The target was the coil containing protein from unclassified Caudoviricetes, and the binder was a nanobody.

Target sequence: MNKKRVQQRLLQGLESEEKIDILISMTSIRGEAKLRYLKRHYVNGWSREHIKASGMDMSNFDSADKILNTVADKYTRLCELEGLVKKSVK
Starting nanobody sequence: QVQLQESGGGLVQAGDSLRLSCAASGRTSGIEKMGWFRQAPGKEREFVAASRYYNNYGDSVKGRFTISRNNAKNTVYLQMNSLKPEDTAVYYCVARAYSSNGNNRNYYAIYYWGQGTQVTVSS

Every structure and every effect on binding reported here was computed, not measured in an experiment.

Step 1 combined the mutations Arg96 to Lys, Tyr98 to Asp and Tyr111 to Met, all in CDR3 (residues are numbered sequentially along each chain). The variant scored below the starting design, the first incumbent, and is expected to reduce affinity. In the incumbent, Arg96 formed a salt bridge with target Glu15 and rested on Leu14, Tyr98 grazed Ser16, and Tyr111 lay against Gln8 and Leu11 while hydrogen bonding to Glu15 and Lys19. The model could not place the variant reliably, so no new contacts can be read. Asp98 may have contributed by bringing negative charge near the target's Glu15. The incumbent stayed.

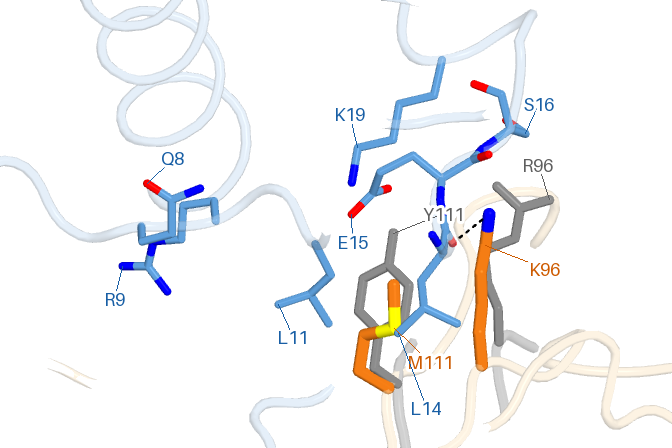
Close-up of Tyr111 to Met and Arg96 to Lys, with the old side chains in gray, the new ones in orange and target residues including Leu11, Leu14, Glu15 and Lys19 in blue. Only one of the repeated predictions is pictured each time, with dashes for its possible hydrogen bonds; the description keeps to bonds found in a majority of the models.

Step 2 brought together Gly102 to Pro, Asn103 to Tyr and Tyr111 to Phe, again in CDR3. This variant scored above the incumbent and is expected to enhance affinity, so it became the new incumbent. Positions 102 and 103 had no lasting target contact before or after. Phe111 gave up the hydrogen bonds to Glu15 and Lys19 but rested on Leu11, Leu14 and Glu15. A likely reason is that a purely hydrophobic ring suits the two leucines, although the three mutations were not tested apart.

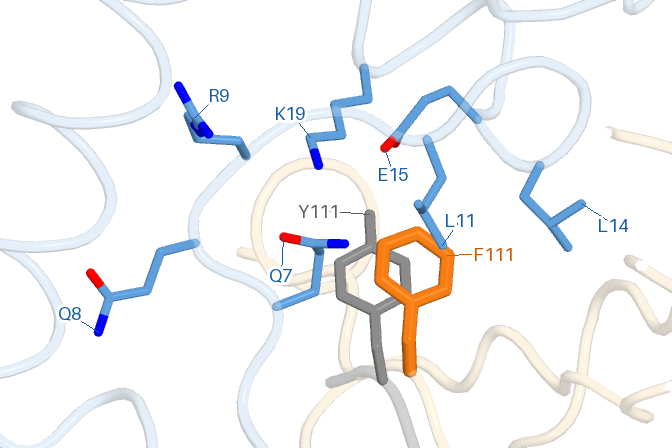
Close-up of Tyr111 to Phe beside target residues Leu11, Leu14, Glu15 and Lys19.

Step 3 carried Val94 to Ile, Asn106 to Ala, Ala109 to Arg and Phe111 to Asn, four CDR3 mutations. It is expected to reduce affinity, and the incumbent was kept. Val94 had been seated on Leu14, and Phe111 on Leu11, Leu14 and Glu15; Ala109 only brushed Lys19, and Asn106 touched nothing steadily. No dependable placement emerged for the variant. Polar Asn111 probably suited the leucines poorly, and the contribution of the other three cannot be separated.

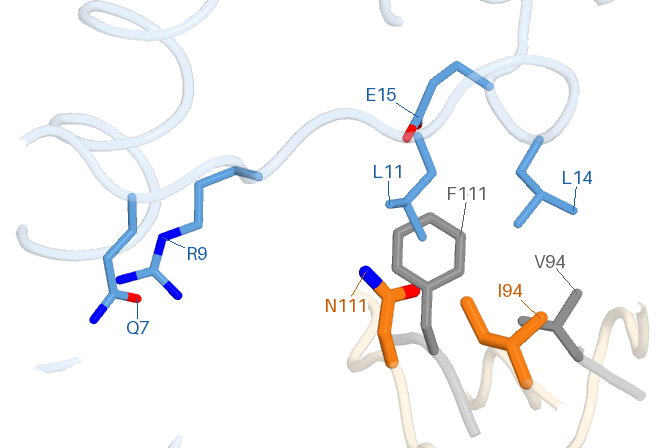
Close-up of Phe111 to Asn and Val94 to Ile beside target residues Leu11, Leu14 and Glu15.

Step 4 joined Arg96 to Met, Tyr107 to Lys and Tyr112 to Glu, also in CDR3. The variant scored below the incumbent, which was retained. Arg96 had held its salt bridge with Glu15, whereas Met96 made only slight contact with Leu14 and Ser16. Tyr107 had lain against Tyr75, and Lys107 found no steady partner; position 112 had none in either design. The binding pose also moved, and framework Phe47 lost its contact with Leu14. The missing positive charge at position 96 is a plausible part of the cause, since Met cannot pair with Glu15.

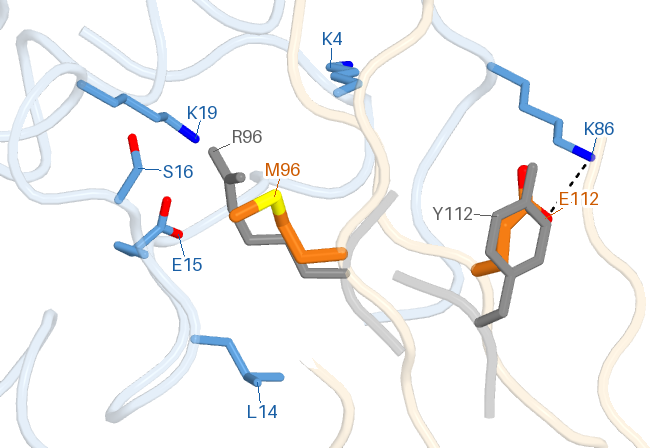
Close-up of Arg96 to Met and Tyr112 to Glu beside target residues Leu14, Glu15, Ser16 and Lys19.

Step 5 combined Ala50 to Ser and Tyr57 to Phe in CDR2 with Ser99 to Thr and Phe111 to Trp in CDR3. It scored far below the incumbent, which remained in place. The first three positions had made only light contact, with Gly13 and Leu14, with Gly45, and with Leu84 respectively. Phe111 was the substantial contact, covering Leu11, Leu14 and Glu15. The variant's pose was too uncertain to interpret. Trp is larger than Phe and may have been too bulky there, but the contacts do not prove it.

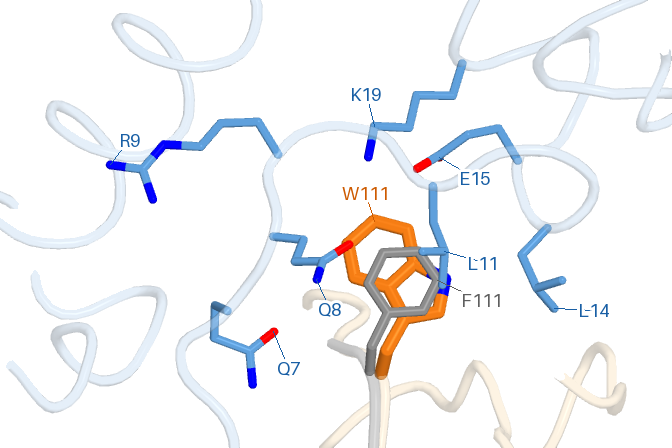
Close-up of Phe111 to Trp beside target residues Leu11, Leu14, Glu15 and Lys19.

Step 6 paired Lys33 to Arg in CDR1 with Val94 to Ser and Phe111 to Val in CDR3. It is expected to reduce affinity strongly, and the incumbent did not change. Lys33 had hydrogen bonded to the backbone of Gly13, Glu15 and Val43 and rested on Leu14, which Val94 and Phe111 also covered. The model gave no trustworthy arrangement for the variant. Ser94 is polar and probably a poorer partner for Leu14 than Val, though the step does not isolate it.

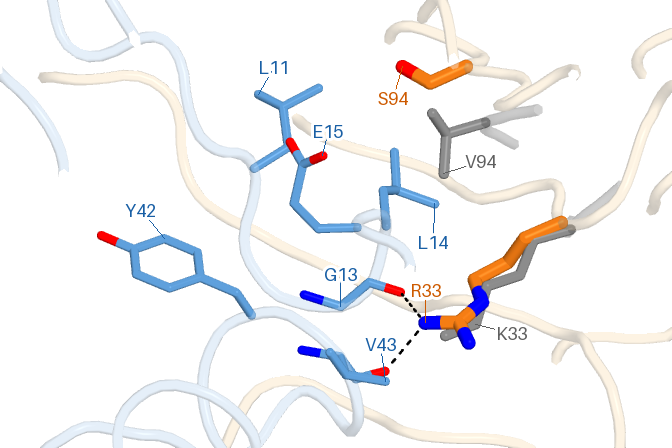
Close-up of Lys33 to Arg and Val94 to Ser beside target residues Gly13, Leu14, Glu15 and Val43.

Step 7 included Asn56 to Lys in CDR2 and Asn104 to Arg, Tyr108 to Trp and Phe111 to Leu in CDR3. The variant scored far below the incumbent, which was kept. Asn56 had hydrogen bonded to the target's Asn44, Tyr108 had covered Cys79 and Val85, and Phe111 had held its usual place on Leu11, Leu14 and Glu15, while Asn104 merely skimmed Leu84. With no reliable pose for the variant, the contacts do not explain the size of the drop.

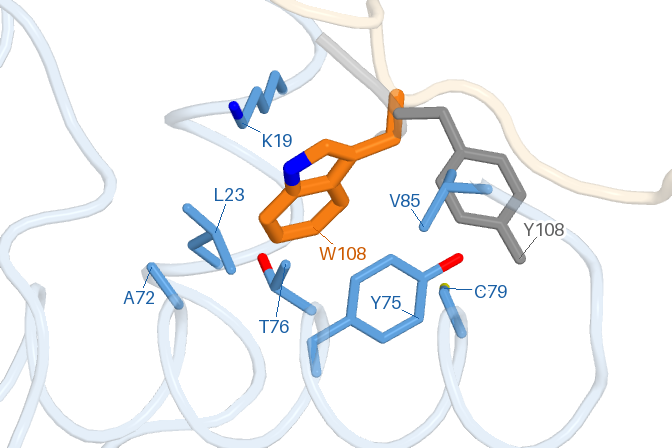
Close-up of Tyr108 to Trp beside target residues Tyr75, Cys79 and Val85.

Step 8 put together Asn56 to Ile in CDR2 and Tyr98 to Arg, Asn101 to Gly and Asn104 to Ser in CDR3. It scored above the incumbent and took its place. Ile56 lost the hydrogen bond to Asn44 but settled against Gly13 and Asn44. Arg98 had no steady contact, and Gly101 and Ser104 gave up the light touches on Leu84 made by their predecessors. The pose shifted as well. The recorded contacts do not show clearly why this combination is expected to enhance affinity.

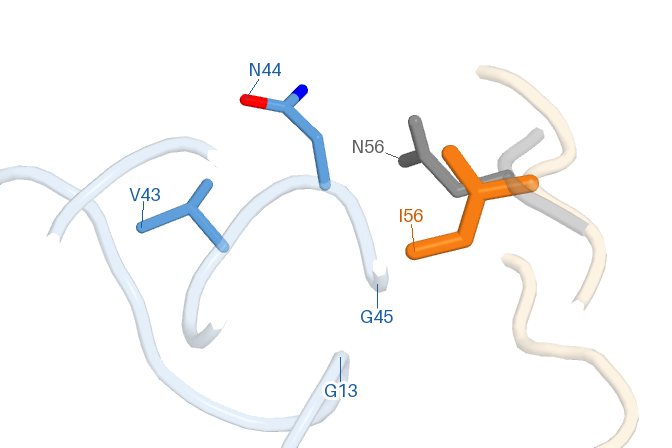
Close-up of Asn56 to Ile beside target residues Gly13, Val43, Asn44 and Gly45.

Step 9 combined Lys33 to Gly in CDR1 with Tyr103 to Asp, Tyr107 to Phe and Phe111 to Ser in CDR3. It is expected to reduce affinity by a large margin, and the incumbent stood. Lys33 had hydrogen bonded to the backbone of Gly13 and Val43 and lain on Leu14, and Phe111 had covered Leu11, Leu14 and Glu15. Tyr107 only brushed Tyr75, and Tyr103 had no lasting contact. The variant had no dependable pose. Gly33 has no side chain with which to replace the lysine's hydrogen bonds, a probable share of the loss.

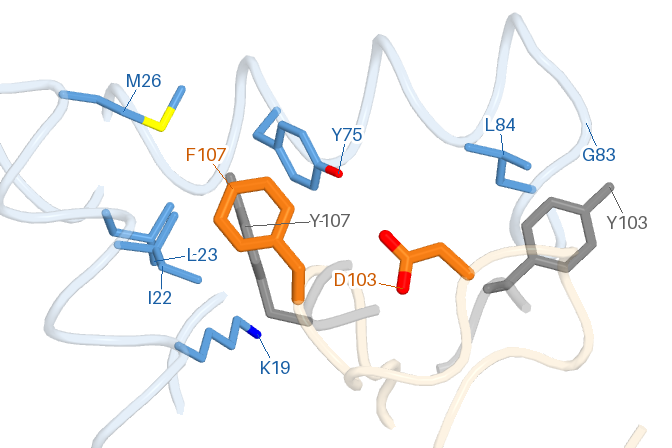
Close-up of Tyr107 to Phe and Tyr103 to Asp beside target residues Ile22, Tyr75, Gly83 and Leu84.

Step 10 carried Tyr54 to Phe in CDR2 and Tyr103 to Leu, Tyr107 to Lys and Phe111 to Leu in CDR3. The variant scored far below the incumbent, which was retained. Tyr54 had lightly touched Val43 and Asn44, Tyr107 had done the same with Tyr75, and Phe111 had been the one firm contact among the four. Leu111 is still hydrophobic, and the variant could not be placed with confidence, so the cause remains open.

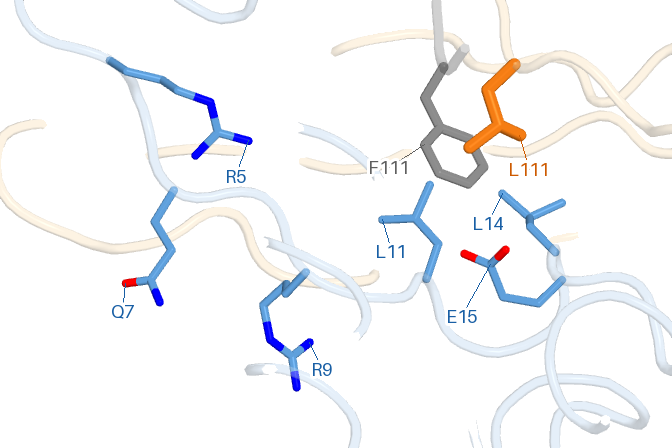
Close-up of Phe111 to Leu beside target residues Leu11, Leu14 and Glu15.

Step 11 joined Lys33 to Leu in CDR1, Ala50 to Leu and Tyr54 to Gly in CDR2, and Tyr103 to Arg in CDR3. It too scored far below the incumbent, which remained unchanged. Lys33 was the main contact at stake, with its hydrogen bonds to the backbone of Gly13 and Val43; Ala50 and Tyr54 sat only loosely on the target, and Tyr103 had no steady partner. Again, no firm pose was predicted. Leu33 cannot make side-chain hydrogen bonds, which may account for part of the fall.

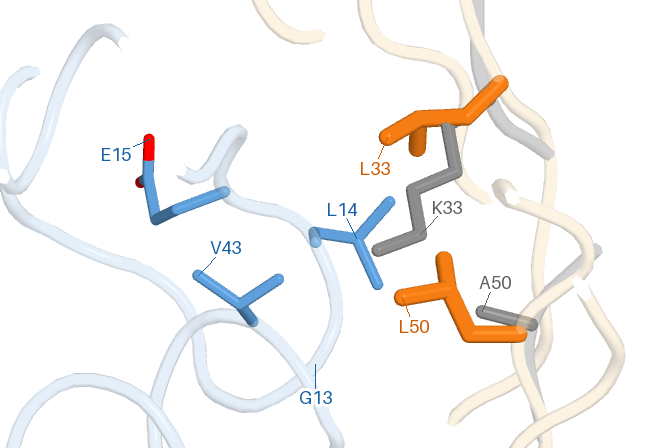
Close-up of Lys33 to Leu and Ala50 to Leu, with the variant laid onto the earlier design's pose, beside target residues Gly13, Leu14, Glu15 and Val43.

Step 12 combined Arg52 to Asp and Tyr54 to Glu in CDR2 with Asn106 to Leu and Tyr107 to Gln in CDR3. It scored level with the incumbent, so affinity is expected to be essentially unchanged and the mutations were not carried forward. Leu106 gained a contact with Leu84, while Gln107 lost the faint one with Tyr75. Glu54 touched Asn44 only lightly, Asp52 had no steady contact, and Arg96 lost its salt bridge with Glu15. The new hydrophobic contact and the lost charge pairing may roughly have offset each other.

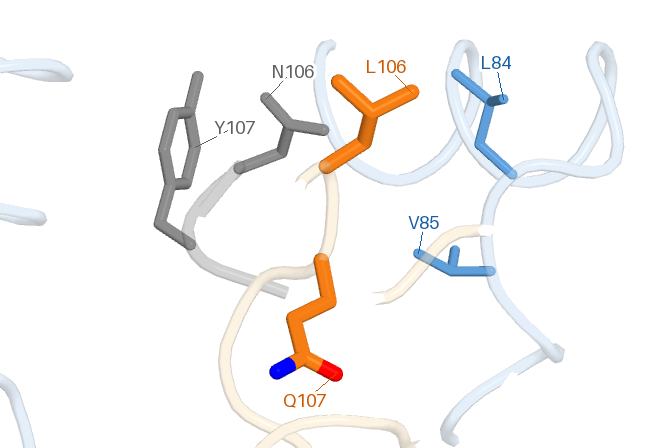
Close-up of Tyr107 to Gln and Asn106 to Leu, with the old binder laid onto the new pose, beside target residues Leu84 and Val85.

Step 13 brought Ser99 to Leu, Ser100 to Arg, Ala109 to Asp and Phe111 to Val into CDR3. The variant scored far above the incumbent, is expected to enhance affinity strongly, and became the new incumbent. Leu99 gained a contact with Leu84, which Arg100 grazed. Asp109 hydrogen bonded to Ser16, and its backbone to Tyr75, despite the like charge of nearby Glu18. Val111 kept only Leu11. The pose shifted: framework Gln1 reached Gly83 and Leu84, and Phe37 reached Leu11, while Asp59 lost His50. The added contacts plausibly outweighed those lost, but no single mutation can claim the gain.

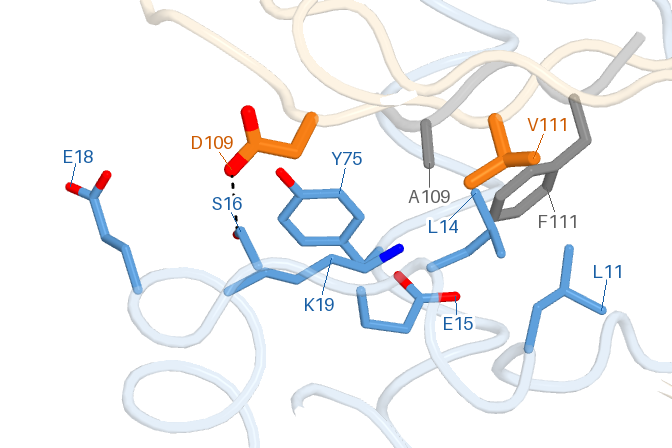
Close-up of Phe111 to Val and Ala109 to Asp beside target residues Leu11, Leu14, Ser16, Glu18 and Tyr75.

Step 14 combined Arg105 to Gly, Asn106 to Leu, Ile110 to Val and Val111 to Phe, all in CDR3. It is expected to reduce affinity greatly, and the incumbent was kept. Leu106 gained Ile22 and Tyr75, and Phe111 added Leu14 to Leu11. Against this, Ile110 had covered Cys79, Leu84 and Val85, while Val110 just touched Val85. The pose moved, and Gln1 lost Gly83 and Leu84. The smaller Val110 probably filled its site less well, though its share is not isolated.

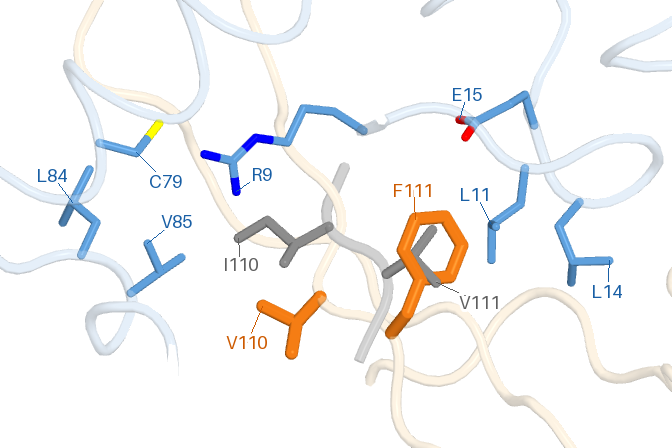
Close-up of Val111 to Phe and Ile110 to Val beside target residues Leu11, Leu14, Cys79, Leu84 and Val85.

Step 15 included Gly101 to Leu, Tyr108 to Lys, Val111 to Thr and Tyr112 to Met in CDR3. The variant scored far below the incumbent, which held its place. Tyr108 had lain across Tyr75, Cys79, Glu82 and Leu84; Tyr112 had hydrogen bonded to the backbone of Leu84 and rested on Val85; Val111 had covered Leu11. No reliable pose was found for the replacements. Lys108 lacks the aromatic ring that made this broad contact, a likely contributor.

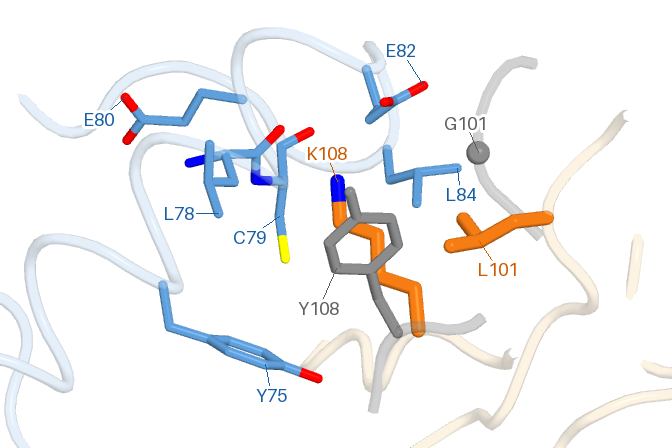
Close-up of Tyr108 to Lys and Gly101 to Leu, with the variant laid onto the earlier design's pose, beside target residues Tyr75, Cys79, Glu82 and Leu84.

Step 16 joined Asp109 to Glu, Ile110 to Val and Val111 to Phe in CDR3. It also scored far below the incumbent, which was retained. Glu109 kept the hydrogen bond to Ser16, but the backbone bond to Tyr75 was gone. Val110 again touched only Val85, lightly, while Phe111 spread over Leu11, Leu14 and Glu15. The pose shifted and Gln1 lost its contacts. As in step 14, the smaller side chain at position 110 may have cost contact, but there too it came alongside Phe111.

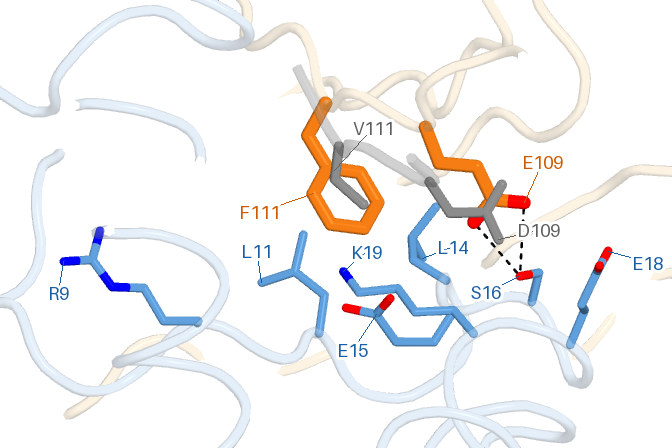
Close-up of Val111 to Phe and Asp109 to Glu beside target residues Leu11, Leu14, Glu15, Ser16 and Glu18.

Step 17 combined Asp59 to Glu in CDR2 with Tyr103 to Phe, Tyr108 to Gln and Asp109 to Thr in CDR3. It is expected to reduce affinity by a wide margin, and the incumbent did not change. Glu59 hydrogen bonded to the backbone of Ser47 and to His50, yet Phe103 lost the contacts with Glu82, Gln108 kept only Cys79, and Thr109 merely brushed Lys19. The pose shifted, and Gln1 again came away from Gly83 and Leu84. The loss of the aromatic ring at position 108 probably mattered, among other changes.

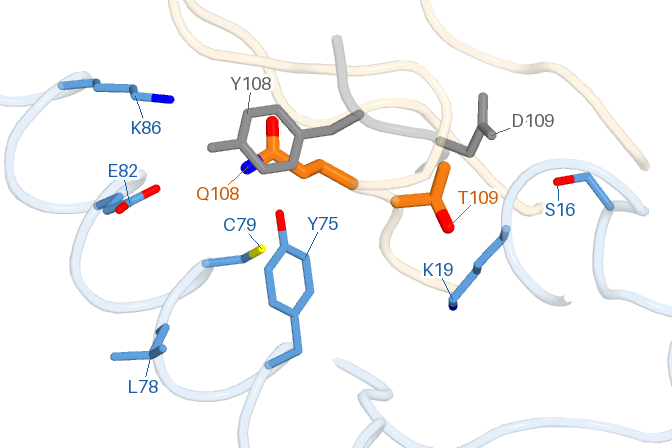
Close-up of Tyr108 to Gln and Asp109 to Thr beside target residues Ser16, Lys19, Tyr75, Cys79 and Glu82.

Step 18 paired Lys33 to Leu in CDR1 with Ser104 to Asn and Val111 to Ala in CDR3. The variant scored far below the incumbent. Leu33 rested on Leu14 and Glu15 but lost the hydrogen bonds to the backbone of Gly13 and Val43. Asn104 lost both the backbone and side-chain hydrogen bonds to Glu82, and Ala111 scarcely reached Leu11. Arg96 regained its salt bridge with Glu15, while Gln1 lost its contacts as the pose moved. The lost polar contacts probably outweighed the new ones.

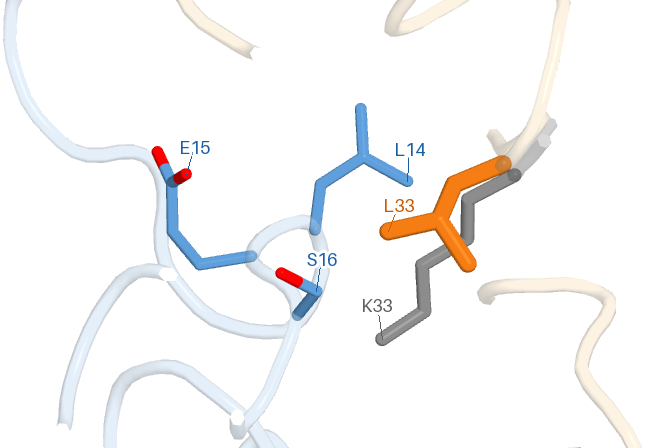
Close-up of Lys33 to Leu, with the old binder laid onto the new pose, beside target residues Leu14, Glu15 and Ser16.

The overall best was therefore the design from step 13, which scored far above the starting nanobody.

Final nanobody sequence: QVQLQESGGGLVQAGDSLRLSCAASGRTSGIEKMGWFRQAPGKEREFVAASRYYNIYGDSVKGRFTISRNNAKNTVYLQMNSLKPEDTAVYYCVARARLRGPYSRNYYDIVYWGQGTQVTVSS

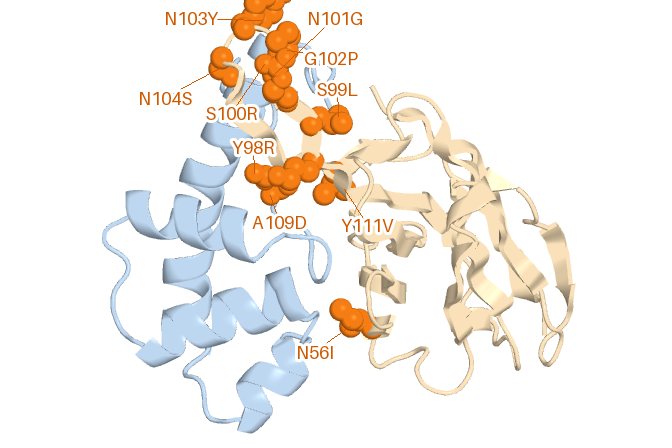
The whole final complex, with the target in pale blue, the binder in pale orange and the side chains that differ from the start as orange spheres.

The predictions favor a binder that covers two neighboring surfaces of this target. At the first, around Leu11 to Ser16, they favor Lys33 for its hydrogen bonds to the target backbone, Val94 on Leu14, and Arg96 near Glu15; every replacement tried at these positions came in a variant that scored lower. Position 111 needs a hydrophobic side chain, but its best size depended on the rest of the design: Phe served in one incumbent and Val in the next, while variants with Asn, Ser or Thr all fell.

At the second surface, from Tyr75 to Val85, the predictions favor a tyrosine at position 108, Ile110 on Cys79, Leu84 and Val85, and Tyr112 on Leu84 and Val85. Leu99 adds hydrophobic contact with Leu84, and Tyr103 and Ser104 engage Glu82. Asp109, which bridges the surfaces through Ser16 and Tyr75, appeared in the best design, whereas variants with Glu or Thr there scored far lower. Its closeness to Glu18 is a possible cost, perhaps eased by the salt bridge between Arg98 and Glu18.

What to avoid, on these predictions, is a polar side chain facing Leu11 or Leu14, loss of the lysine at position 33, and loss of the aromatic ring at position 108. Because the mutations were always tested in groups, these remain preferences drawn from patterns, not effects proven for single residues.